Engineer: The target is a DUF2528 family protein from Acinetobacter, possibly one domain of it: MSIWWEIDIKTGIVDHDSISWINDNFEVTEDTVFDLSQDLLQINFKNQKIILDVGWYPDLDANGAFRTELIKDNDWENPIISVESKNIGSLKHDIGRAISDRIYE

The starting antibody Fv is: VH: QVQLQQSGPELVKPGASVKMSCKASGYDFTKYSYGWVKQRTGQGLEWIGEIIAVDGVVYYNEKFKDKATLTADKSSNTAYMQLSSLTSEDSAVYFCARLSFFSIYDSDYWGQGTTVTVSS VL: DIELTQSPASLSASVGETVTITCRASGNIDKVLAWYQQKQGKSPQLLVYKASKLADGVPSRFSGSGSGTQYSLKINSLQPEDFGSYYCQHLELQTPYTFGGGTKLEIK

Modelled complex:
């Protein structure tokens, strides 16, 4: 089962997940932003030495964005993918595309 | 059965606007994005842009950002494209296509095309 | 933007022959490339996605290959129904998608 019912994480191992509880109707507001941090989701694809990392930036700022990154070979300074989204639907799009495009197995 | 049904042909005057539709059936419309593609007679394919159905976020090809407007209506399972300030260069067949990004990766499905003819 | 250079622009071949169409990208697209067939007057149809994966219902005589910037579509044992135009497209998330210029395949 995927972490978000629809997203196939393939061979990924979920290291951290504090975001999959969010449904499609979640809106980022001054009240709900307290549930968002820089450390929302991390999936490790050990066979390719790739980590998928999702956080909200700036931390606890309602005007921030989800940042979805793929990190190869622990090179956190040079992500191979770095994209931002403000909505849950586009976040799921970013995560699904990042995995589909770069994770072969 | 997955199907994308596009609206019928349009004959329009220069300077006008036209809005065409792409109605989805046989699956959950909100789990996909929808791309739009232009093909002039005897020419190749040009990418216009993509709309994420669930939240309405649009990614445009820069060439088309001032020409095309993409929208989606979840209640009618329909994606739309409006073309503005029409010229003869806009005479073409326009296709919609479904793109998967949420699941085990599906075949790409296309509508049948909408022909737009701009004539004076 | 990543440009796709598709060759040849046109090709004539006999039924039973094997043909290869190539697509070169101006930047690394890391196998995020699809191939489409388009019959005259019809919409394109997906043949191959992720460079080498065959779409549902596509005959096994079609195959895609490549990586980095070099990709190809191979059609073994050409059939009369394979006549038409073929397009490559990259779908790299961080750049606008683009199509190759197309290859018109005519069956002799």
């Amino acid at each position: 089962m995927s972490i978000w019912w629809e997203i196939d994480i393939k061979t990924g191992i979920v290291d951290h997940d504090s975001i999959s509880w969010i449904n499609d109707n979640f809106e980022v507001t001054e009240d709900t932003v307290f549930d968002l941090s820089q450390d929302l989701l991390q999936i490790n694809f050990k066979n390719q030495k790739i980590i998928l990392d999702v956080g909200w930036y700036p931390d606890l700022d309602a005007n921030g964005a989800f940042r979805t990154e793929l990190i190869k070979d622990n090179d956190w300074e040079n992500p191979i993918i770095s994209v931002e989204s403000k909505n849950i639907g586009s976040l799921k799009h970013d995560i699904g595309r990042a995995i589909s495009d770069r994770i072969y197995e | 059965q997955v199907q994308l049904q596009q609206s019928g042909p349009e004959l329009v005057k220069p300077g006008a606007s036209v809005k065409m539709s792409c109605k989805a059936s046989g699956y959950d419309f909100t789990k996909y994005s929808y791309g739009w593609v232009k093909q002039r007679t005897g020419q190749g394919l040009e990418w216009i842009g993509e709309i994420i159905a669930v939240d309405g976020v649009v990614y445009y090809n820069e060439k088309f950002k001032d020409k095309a407007t993409l929208t989606a209506d979840k209640s009618s399972n329909t994606a739309y494209m409006q073309l503005s300030s029409l010229t003869s260069e806009d005479s073409a067949v326009y296709f919609c296509a479904r793109l998967s990004f949420f699941s085990i990766y599906d075949s790409d499905y296309w509508g049948q095309g909408t022909t737009v003819t701009v004539s004076s | 933007d990543i440009e796709l250079t598709q060759s040849p622009a046109s090709l004539s071949a006999s039924v039973g022959e094997t043909v290869t169409i190539t697509c070169r990208a101006s930047g690394n697209i890391d196998k995020v490339l699809a191939w489409y067939q388009q019959k005259q007057g019809k919409s394109p149809q997906l043949l191959v996605y992720k460079a080498s994966k065959l779409a549902d219902g596509v005959p096994s005589r079609f195959s895609g290959s490549g990586s980095g910037t070099q990709y190809s579509l191979k059609i073994n044992s050409l059939q009369p129904e394979d006549f038409g135009s073929y397009y490559c497209q990259h779908l790299e998330l961080q750049t606008p998608y683009t199509f190759g210029g197309g290859t018109k395949l005519e069956i002799k």

Where do they meet?

Analyst: Mainly along the target's helical stretch from Ile88 to Arg102, with neighbouring strands contributing Glu6, Ile81 and Val83. All structures and outcomes here are computed predictions, not measurements. Numbering is sequential along each chain; antibody residues carry VH or VL, and unlabelled residues are the target's. Each step modifies the template, the best design so far.

Engineer: The first step pairs VL Asp30Tyr with VL Leu91Asp. The aspartate forms a salt bridge with Arg102, and the leucine's backbone hydrogen-bonds to Arg97. What happens?

Analyst: Predicted binding is about the same, so the template stays. VL Tyr30 rests against Arg102 without the salt bridge, while VL Asp91 keeps the backbone bond and adds a salt bridge to Arg97. The gain and loss may cancel.

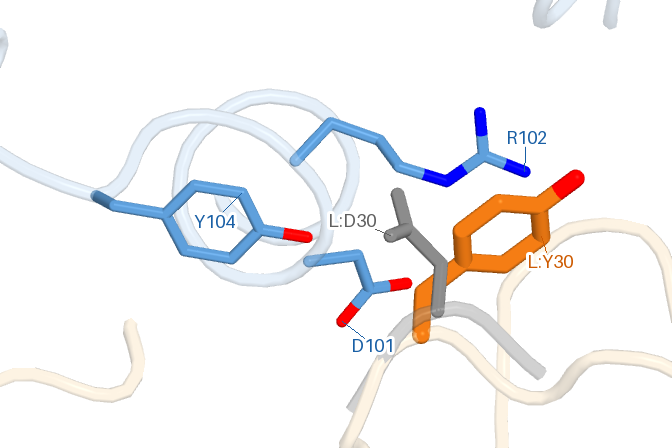
VL Asp30Tyr near Asp101, Arg102 and Tyr104, with the old side chain gray, the new one orange and the target's residues blue. Each close-up shows one of several predicted models, with close polar atoms joined by dashes; the text goes by what most predictions agree on, which may be fewer bonds.

Engineer: What about VH Phe101Tyr, in CDR-H3? The phenylalanine lies against Lys92, His93 and Arg97.

Analyst: That is predicted to bind worse. The tyrosine keeps Lys92 and His93 but loses Arg97, and VL Lys50 loses a hydrogen bond to Ser100. In these surroundings, the added hydroxyl may shift the ring.

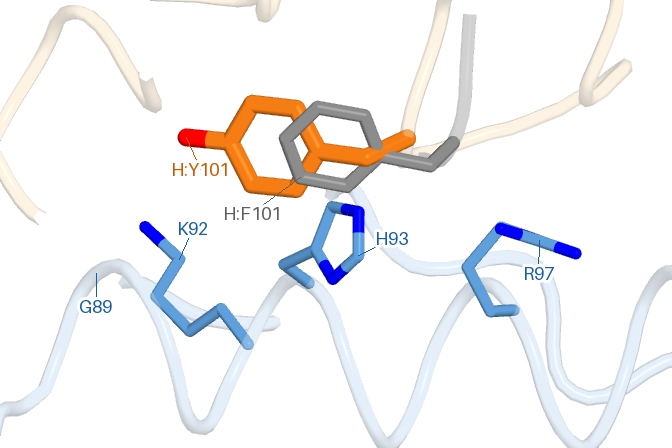
VH Phe101Tyr with Gly89, Lys92, His93 and Arg97.

Engineer: Suppose that ring changes through VH Phe101Leu, while VL Asp30Ile replaces the partner of Arg102?

Analyst: Predicted binding is far worse, with no reliable placement on the target. Losing a broad aromatic face or a charge pair could each matter, and this step cannot separate them.

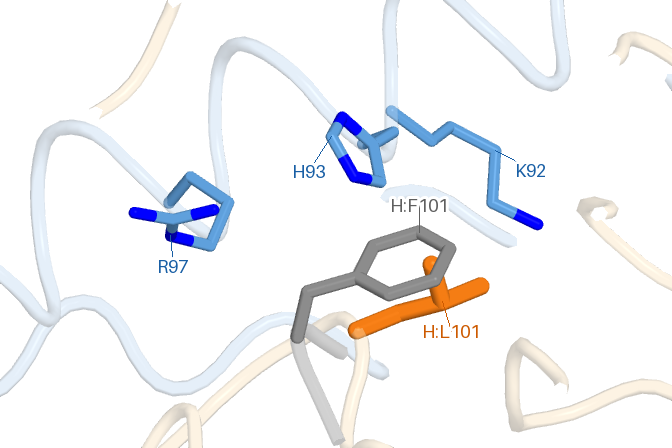
VH Phe101Leu with Lys92, His93 and Arg97.

Engineer: Next come VH Lys31Asn and VL Gln94Phe. The lysine makes a salt bridge with Glu6; the glutamine touches Ile81 and hydrogen-bonds to the backbone of Ile80 and Ser82.

Analyst: The pair is predicted to bind worse, and its position is uncertain. Asparagine lacks the charge and phenylalanine's side chain cannot make those hydrogen bonds, so either could be responsible.

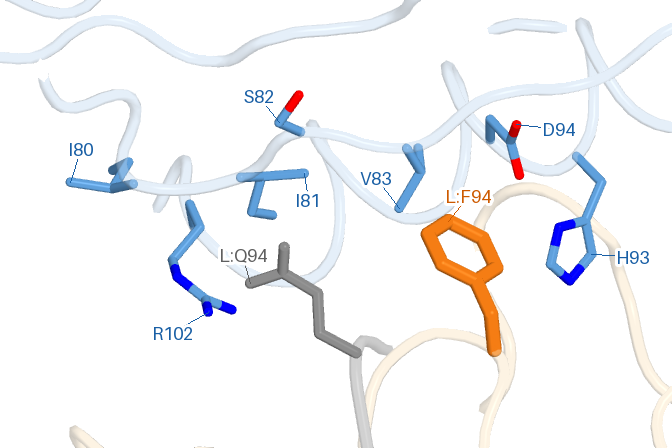
VL Gln94Phe, laid onto the template's pose, near Ile80, Ile81, Ser82 and Val83.

Engineer: How about VH Asp55Asn with VH Ser103Arg? The aspartate, in CDR-H2, touches Asn87 and Gly89 and hydrogen-bonds to Ser90's backbone and side chain. The serine has no consistent partner.

Analyst: This variant is predicted to bind far worse, and no dependable complex emerges. VH Asp55 sits at the start of a helix, where a negative charge suits the exposed backbone NH groups. Neutralizing it may hurt, though the bulky arginine could too.

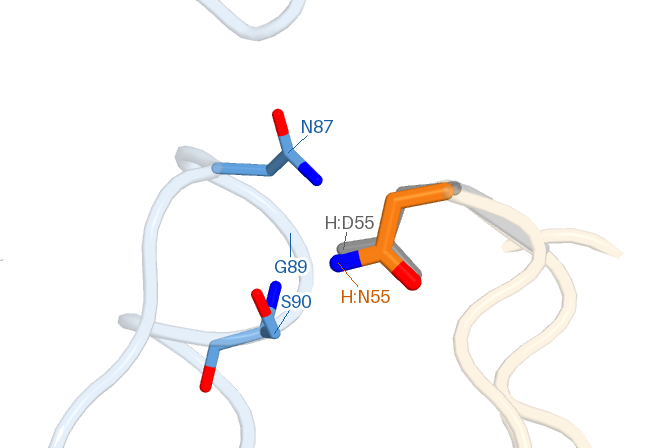
VH Asp55Asn, laid onto the template's pose, with Asn87, Gly89 and Ser90.

Engineer: And VH Asp55Arg with VL Gln94Ile, replacing the residues that bond to Ser90 and to the Ile80 and Ser82 backbone?

Analyst: The prediction is again far worse binding, without a trustworthy arrangement. Arginine brings a long, positive side chain to the helix start, and isoleucine offers the strand no polar group. Both are plausible causes.

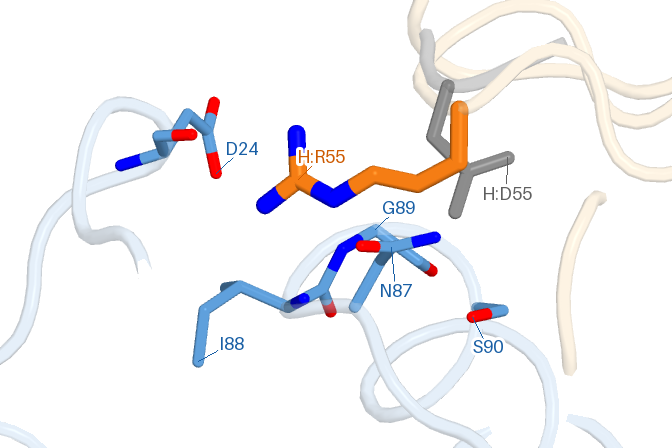
VH Asp55Arg, laid onto the template's pose, near Asp24, Asn87, Gly89 and Ser90.

Engineer: Now VH Phe101Tyr comes with VL Leu91Ser. Both original residues meet Arg97, the phenylalanine by packing and the leucine through its backbone.

Analyst: Together they are predicted to bind better, and both enter the template. VL Ser91 hydrogen-bonds to Arg97 with its side chain, while VH Tyr101 only grazes Gly89, Lys92 and His93. VL Asp30 and VL Lys50 now reach Tyr104, although VL Glu92 loses its salt bridge to Arg102. Since the tyrosine alone does worse, the serine makes the difference in this background, perhaps by holding Arg97 in place.

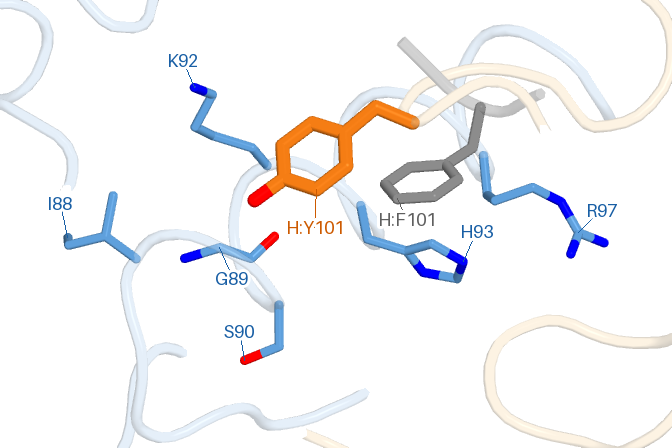
VH Phe101Tyr with Gly89, Lys92, His93 and Arg97.

Engineer: What of VH Glu50Gln with VL Leu93Tyr? The glutamate hydrogen-bonds to His93, and the leucine nestles against Val83, Asp94 and Arg97.

Analyst: They are predicted to bind far worse, and the binder's placement becomes unreliable. Tyrosine may be too large for that space between strand and helix, or His93 may prefer a charged partner.

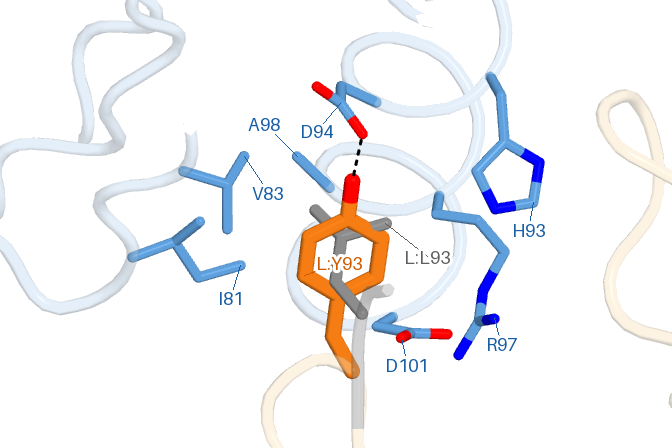
VL Leu93Tyr near Val83, Asp94, Arg97 and Ala98.

Engineer: Take VL Val32Gln alone. The valine, in CDR-L1, sits against Asp101.

Analyst: Worse binding is predicted. The glutamine keeps that contact and adds a hydrogen bond to Asp101's backbone, but the Tyr104 contacts and the bond from VL Ser91 to Arg97 disappear. The longer side chain seems to gain its bond at its neighbours' expense.

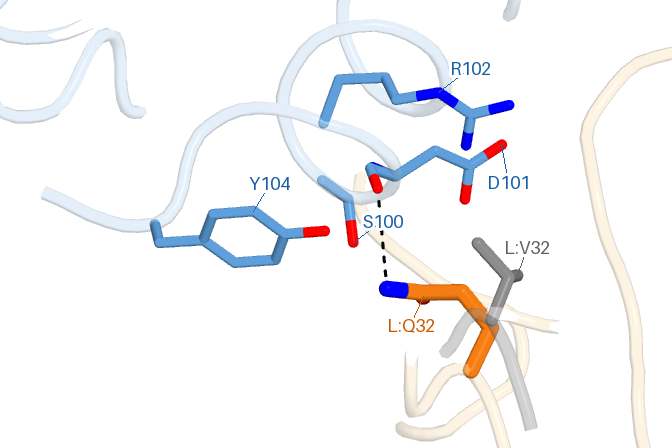
VL Val32Gln with Ser100, Asp101, Arg102 and Tyr104.

Engineer: Then VL Lys50Tyr with VL Tyr97Trp? The lysine bonds to the backbone of Ser100 and Ile103 and touches Tyr104, but lies near the like charge of Lys10. The tyrosine just brushes Arg97.

Analyst: Predicted binding is essentially unchanged, and neither is kept. VL Tyr50 avoids the repulsion, bonds to Ser100 and rests on Ser100 and Asp101; VL Trp97 finds no lasting contact. Arg97 trades its bond with VL Ser91 for a salt bridge with VH Glu50. These exchanges may balance out.

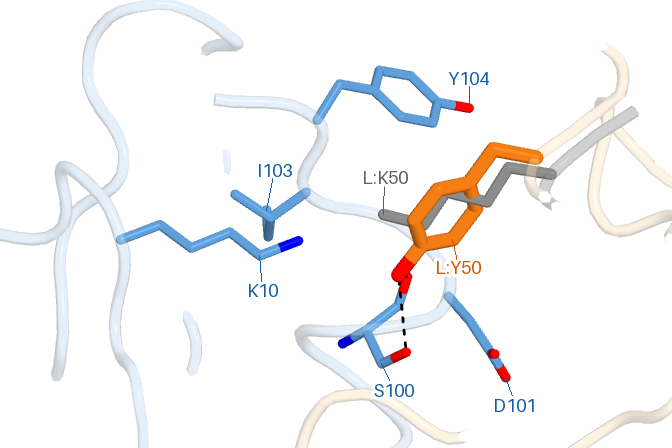
VL Lys50Tyr near Lys10, Ser100, Asp101 and Tyr104.

Engineer: Consider VH Ser103Asn with VL Ser91Leu. The VH serine skims Ser100, and the VL serine bonds to Arg97.

Analyst: That combination is predicted to bind worse. The asparagine makes only glancing contact with Glu6, Asp8 and Ser100. The restored leucine bonds to Arg97 through its backbone, and the Tyr104 contacts go. This fits a preference for VL Ser91, though the asparagine may contribute.

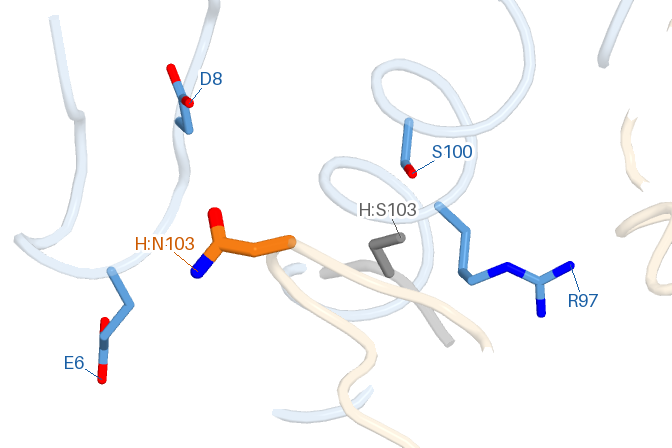
VH Ser103Asn with Glu6, Asp8, Arg97 and Ser100.

Engineer: What does VL Ser91Gly do alone, removing the side chain that bonds to Arg97?

Analyst: It is predicted to bind worse. Glycine makes only faint contact with Arg97 and Asp101, and VL Glu92 moves near the like-charged Asp101. Small size is apparently not enough; the hydroxyl probably helps, and glycine may also loosen the loop.

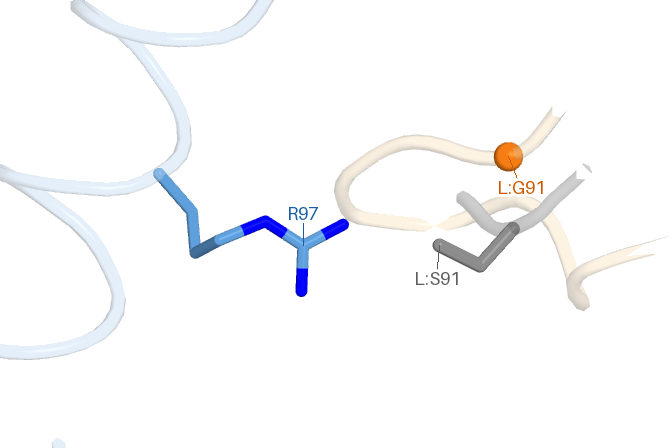
VL Ser91Gly beside Arg97.

Engineer: Next are VH Ile104Pro and VL Val32Ile. The isoleucine has no stable target contact, and the valine touches Asp101.

Analyst: Better binding is predicted, so the template takes both. VH Pro104 lies against Arg97, VL Ile32 stays on Asp101, and VH Tyr101 gains a backbone-to-backbone hydrogen bond with Arg97. Proline may steady CDR-H3 and isoleucine may fill its space more fully, but neither can be credited separately.

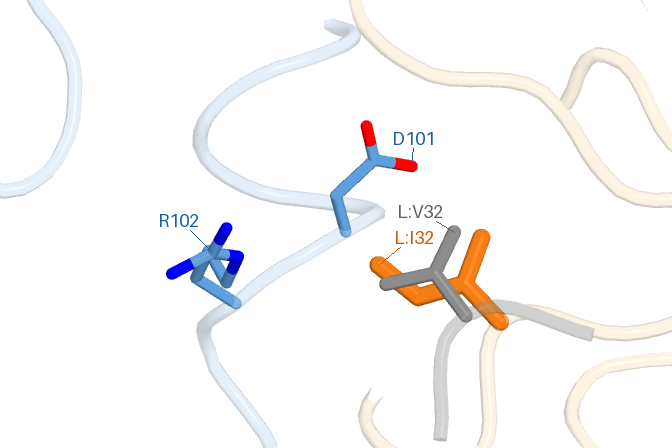
VL Val32Ile with Asp101 and Arg102.

Engineer: How does VH Glu50Asp fare, shortening the residue that bonds to His93?

Analyst: The prediction is worse binding. The aspartate has no regular contact with the target, and VL Ser91 now holds Arg97 by its backbone instead of its side chain. The charge is unchanged, so reach is the likely issue.

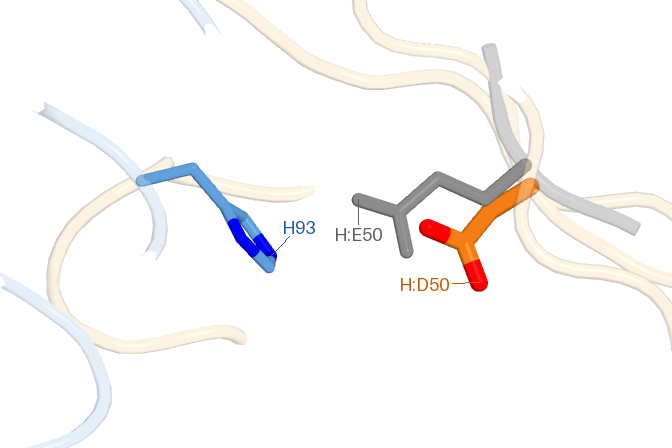
VH Glu50Asp beside His93.

Engineer: And VH Asp55Thr alone, where the aspartate touches Asn87 and Gly89 and bonds to Ser90?

Analyst: This one is predicted to bind far worse, with no credible docking. Here the loss belongs to this position alone. Threonine, like asparagine and arginine earlier, lacks the carboxylate, which supports the idea that the helix start favors an acidic cap.

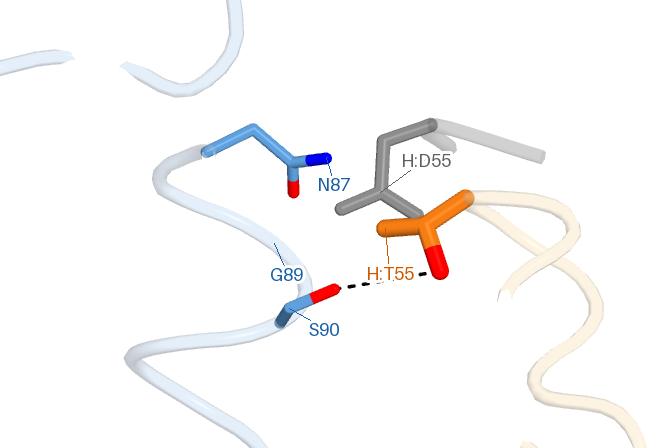
VH Asp55Thr with Asn87, Gly89 and Ser90.

Engineer: What about VL Ile32Phe, at the contact with Asp101?

Analyst: Predicted binding becomes far worse. The ring touches Arg102 as well as Asp101, but VL Ser91 loses its bond to Arg97 and VH Asp55 loses one to Ser90's side chain. Its bulk may displace the binder along the site. Taken with the glutamine result, this suggests a spot suited to compact, branched side chains.

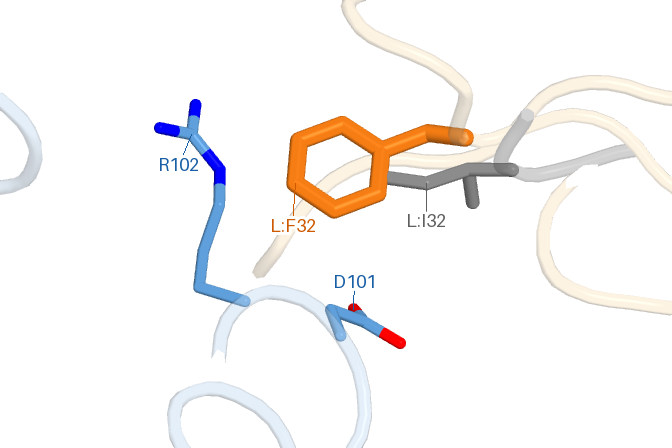
VL Ile32Phe with Asp101 and Arg102.

Engineer: Now VH Val54Leu, in CDR-H2. The valine rests on Gly89.

Analyst: The leucine is predicted to bind better and joins the template. It reaches Asp24 while keeping Gly89. VH Ile52 also meets Gly89, and VH Asp55 adds a hydrogen bond to that residue's backbone. Glycine leaves the helix surface open, and the longer side chain probably helps the loop settle over it.

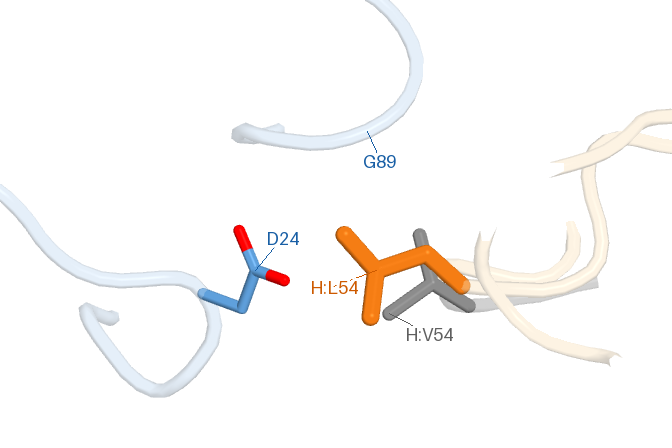
VH Val54Leu with Asp24 and Gly89.

Engineer: What follows from VH Val57Glu with VH Tyr59Ala? The valine touches Ser90, and the tyrosine lightly brushes Ser90, His93 and Asp94.

Analyst: They are predicted to bind worse. The glutamate hydrogen-bonds to Lys86's backbone, Asn87 and Ser90, but the alanine makes no sustained contact, and VL Gln94 swaps its bonds with Glu84 and Asp94 for one to Ser82's backbone. The ring may support its neighbours, or the glutamate's bonds may not repay the water it sheds.

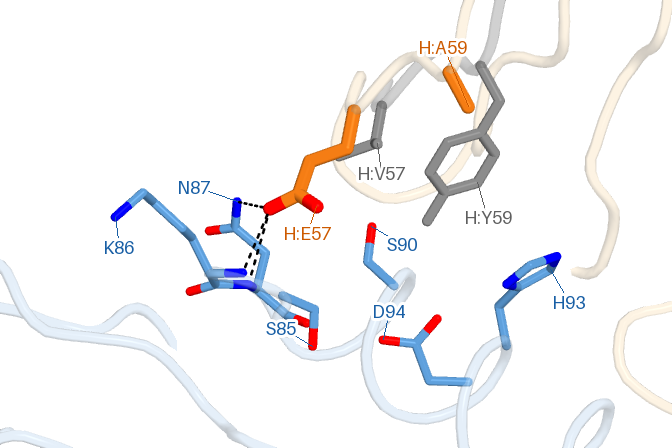
VH Val57Glu and VH Tyr59Ala near Lys86, Asn87, Ser90, His93 and Asp94.

Engineer: Which design comes out best overall?

Analyst: The one carrying VH Val54Leu, VH Phe101Tyr, VH Ile104Pro, VL Val32Ile and VL Leu91Ser. It is predicted to bind far better than the start, with a confidently modelled interface: VH: QVQLQQSGPELVKPGASVKMSCKASGYDFTKYSYGWVKQRTGQGLEWIGEIIALDGVVYYNEKFKDKATLTADKSSNTAYMQLSSLTSEDSAVYFCARLSYFSPYDSDYWGQGTTVTVSS VL: DIELTQSPASLSASVGETVTITCRASGNIDKILAWYQQKQGKSPQLLVYKASKLADGVPSRFSGSGSGTQYSLKINSLQPEDFGSYYCQHSELQTPYTFGGGTKLEIK

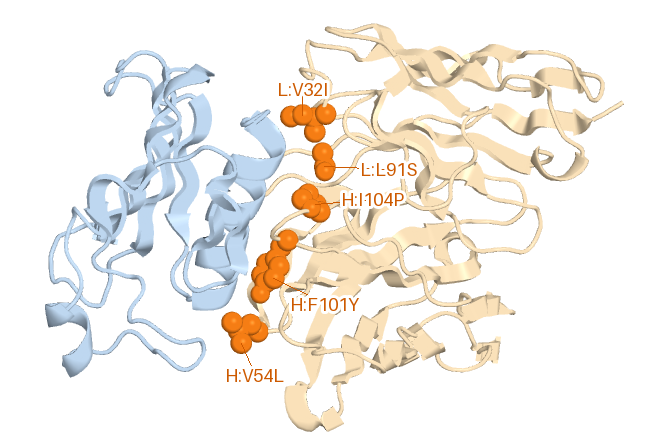
The whole final complex, with the target pale blue, the binder pale orange and side chains that differ from the start as orange spheres.

Engineer: So what does this target want from a binder?

Analyst: At the helix start, the predictions favor VH Asp55 bonding to Gly89 and Ser90, with nonpolar VH Ile52 and VH Leu54 covering Gly89. At His93 they favor the reach of VH Glu50, with an aromatic VH residue 101 alongside.

Around Arg97, they favor small, polar VL Ser91 when VH Tyr101 is present, though the serine is not a steady contact in the final model. There, Arg97 bonds to VL Tyr97 and the VH Tyr101 backbone and touches VL Leu93. Asp101 suits compact VL Ile32, favored together with VH Pro104, which ends up against Ser100.

At the edges, VH Lys31 pairs with Glu6, VL Glu92 pairs with Arg102, and VL Gln94 bonds to Glu84's backbone and Asp94, although no step isolates their value.

The predictions argue against removing the carboxylate of VH Asp55, shortening VH Glu50, putting glycine at VL 91, or putting a long polar or aromatic side chain at VL 32. Added contacts are not enough in themselves: several variants gain them, disturb existing ones and are predicted to bind worse.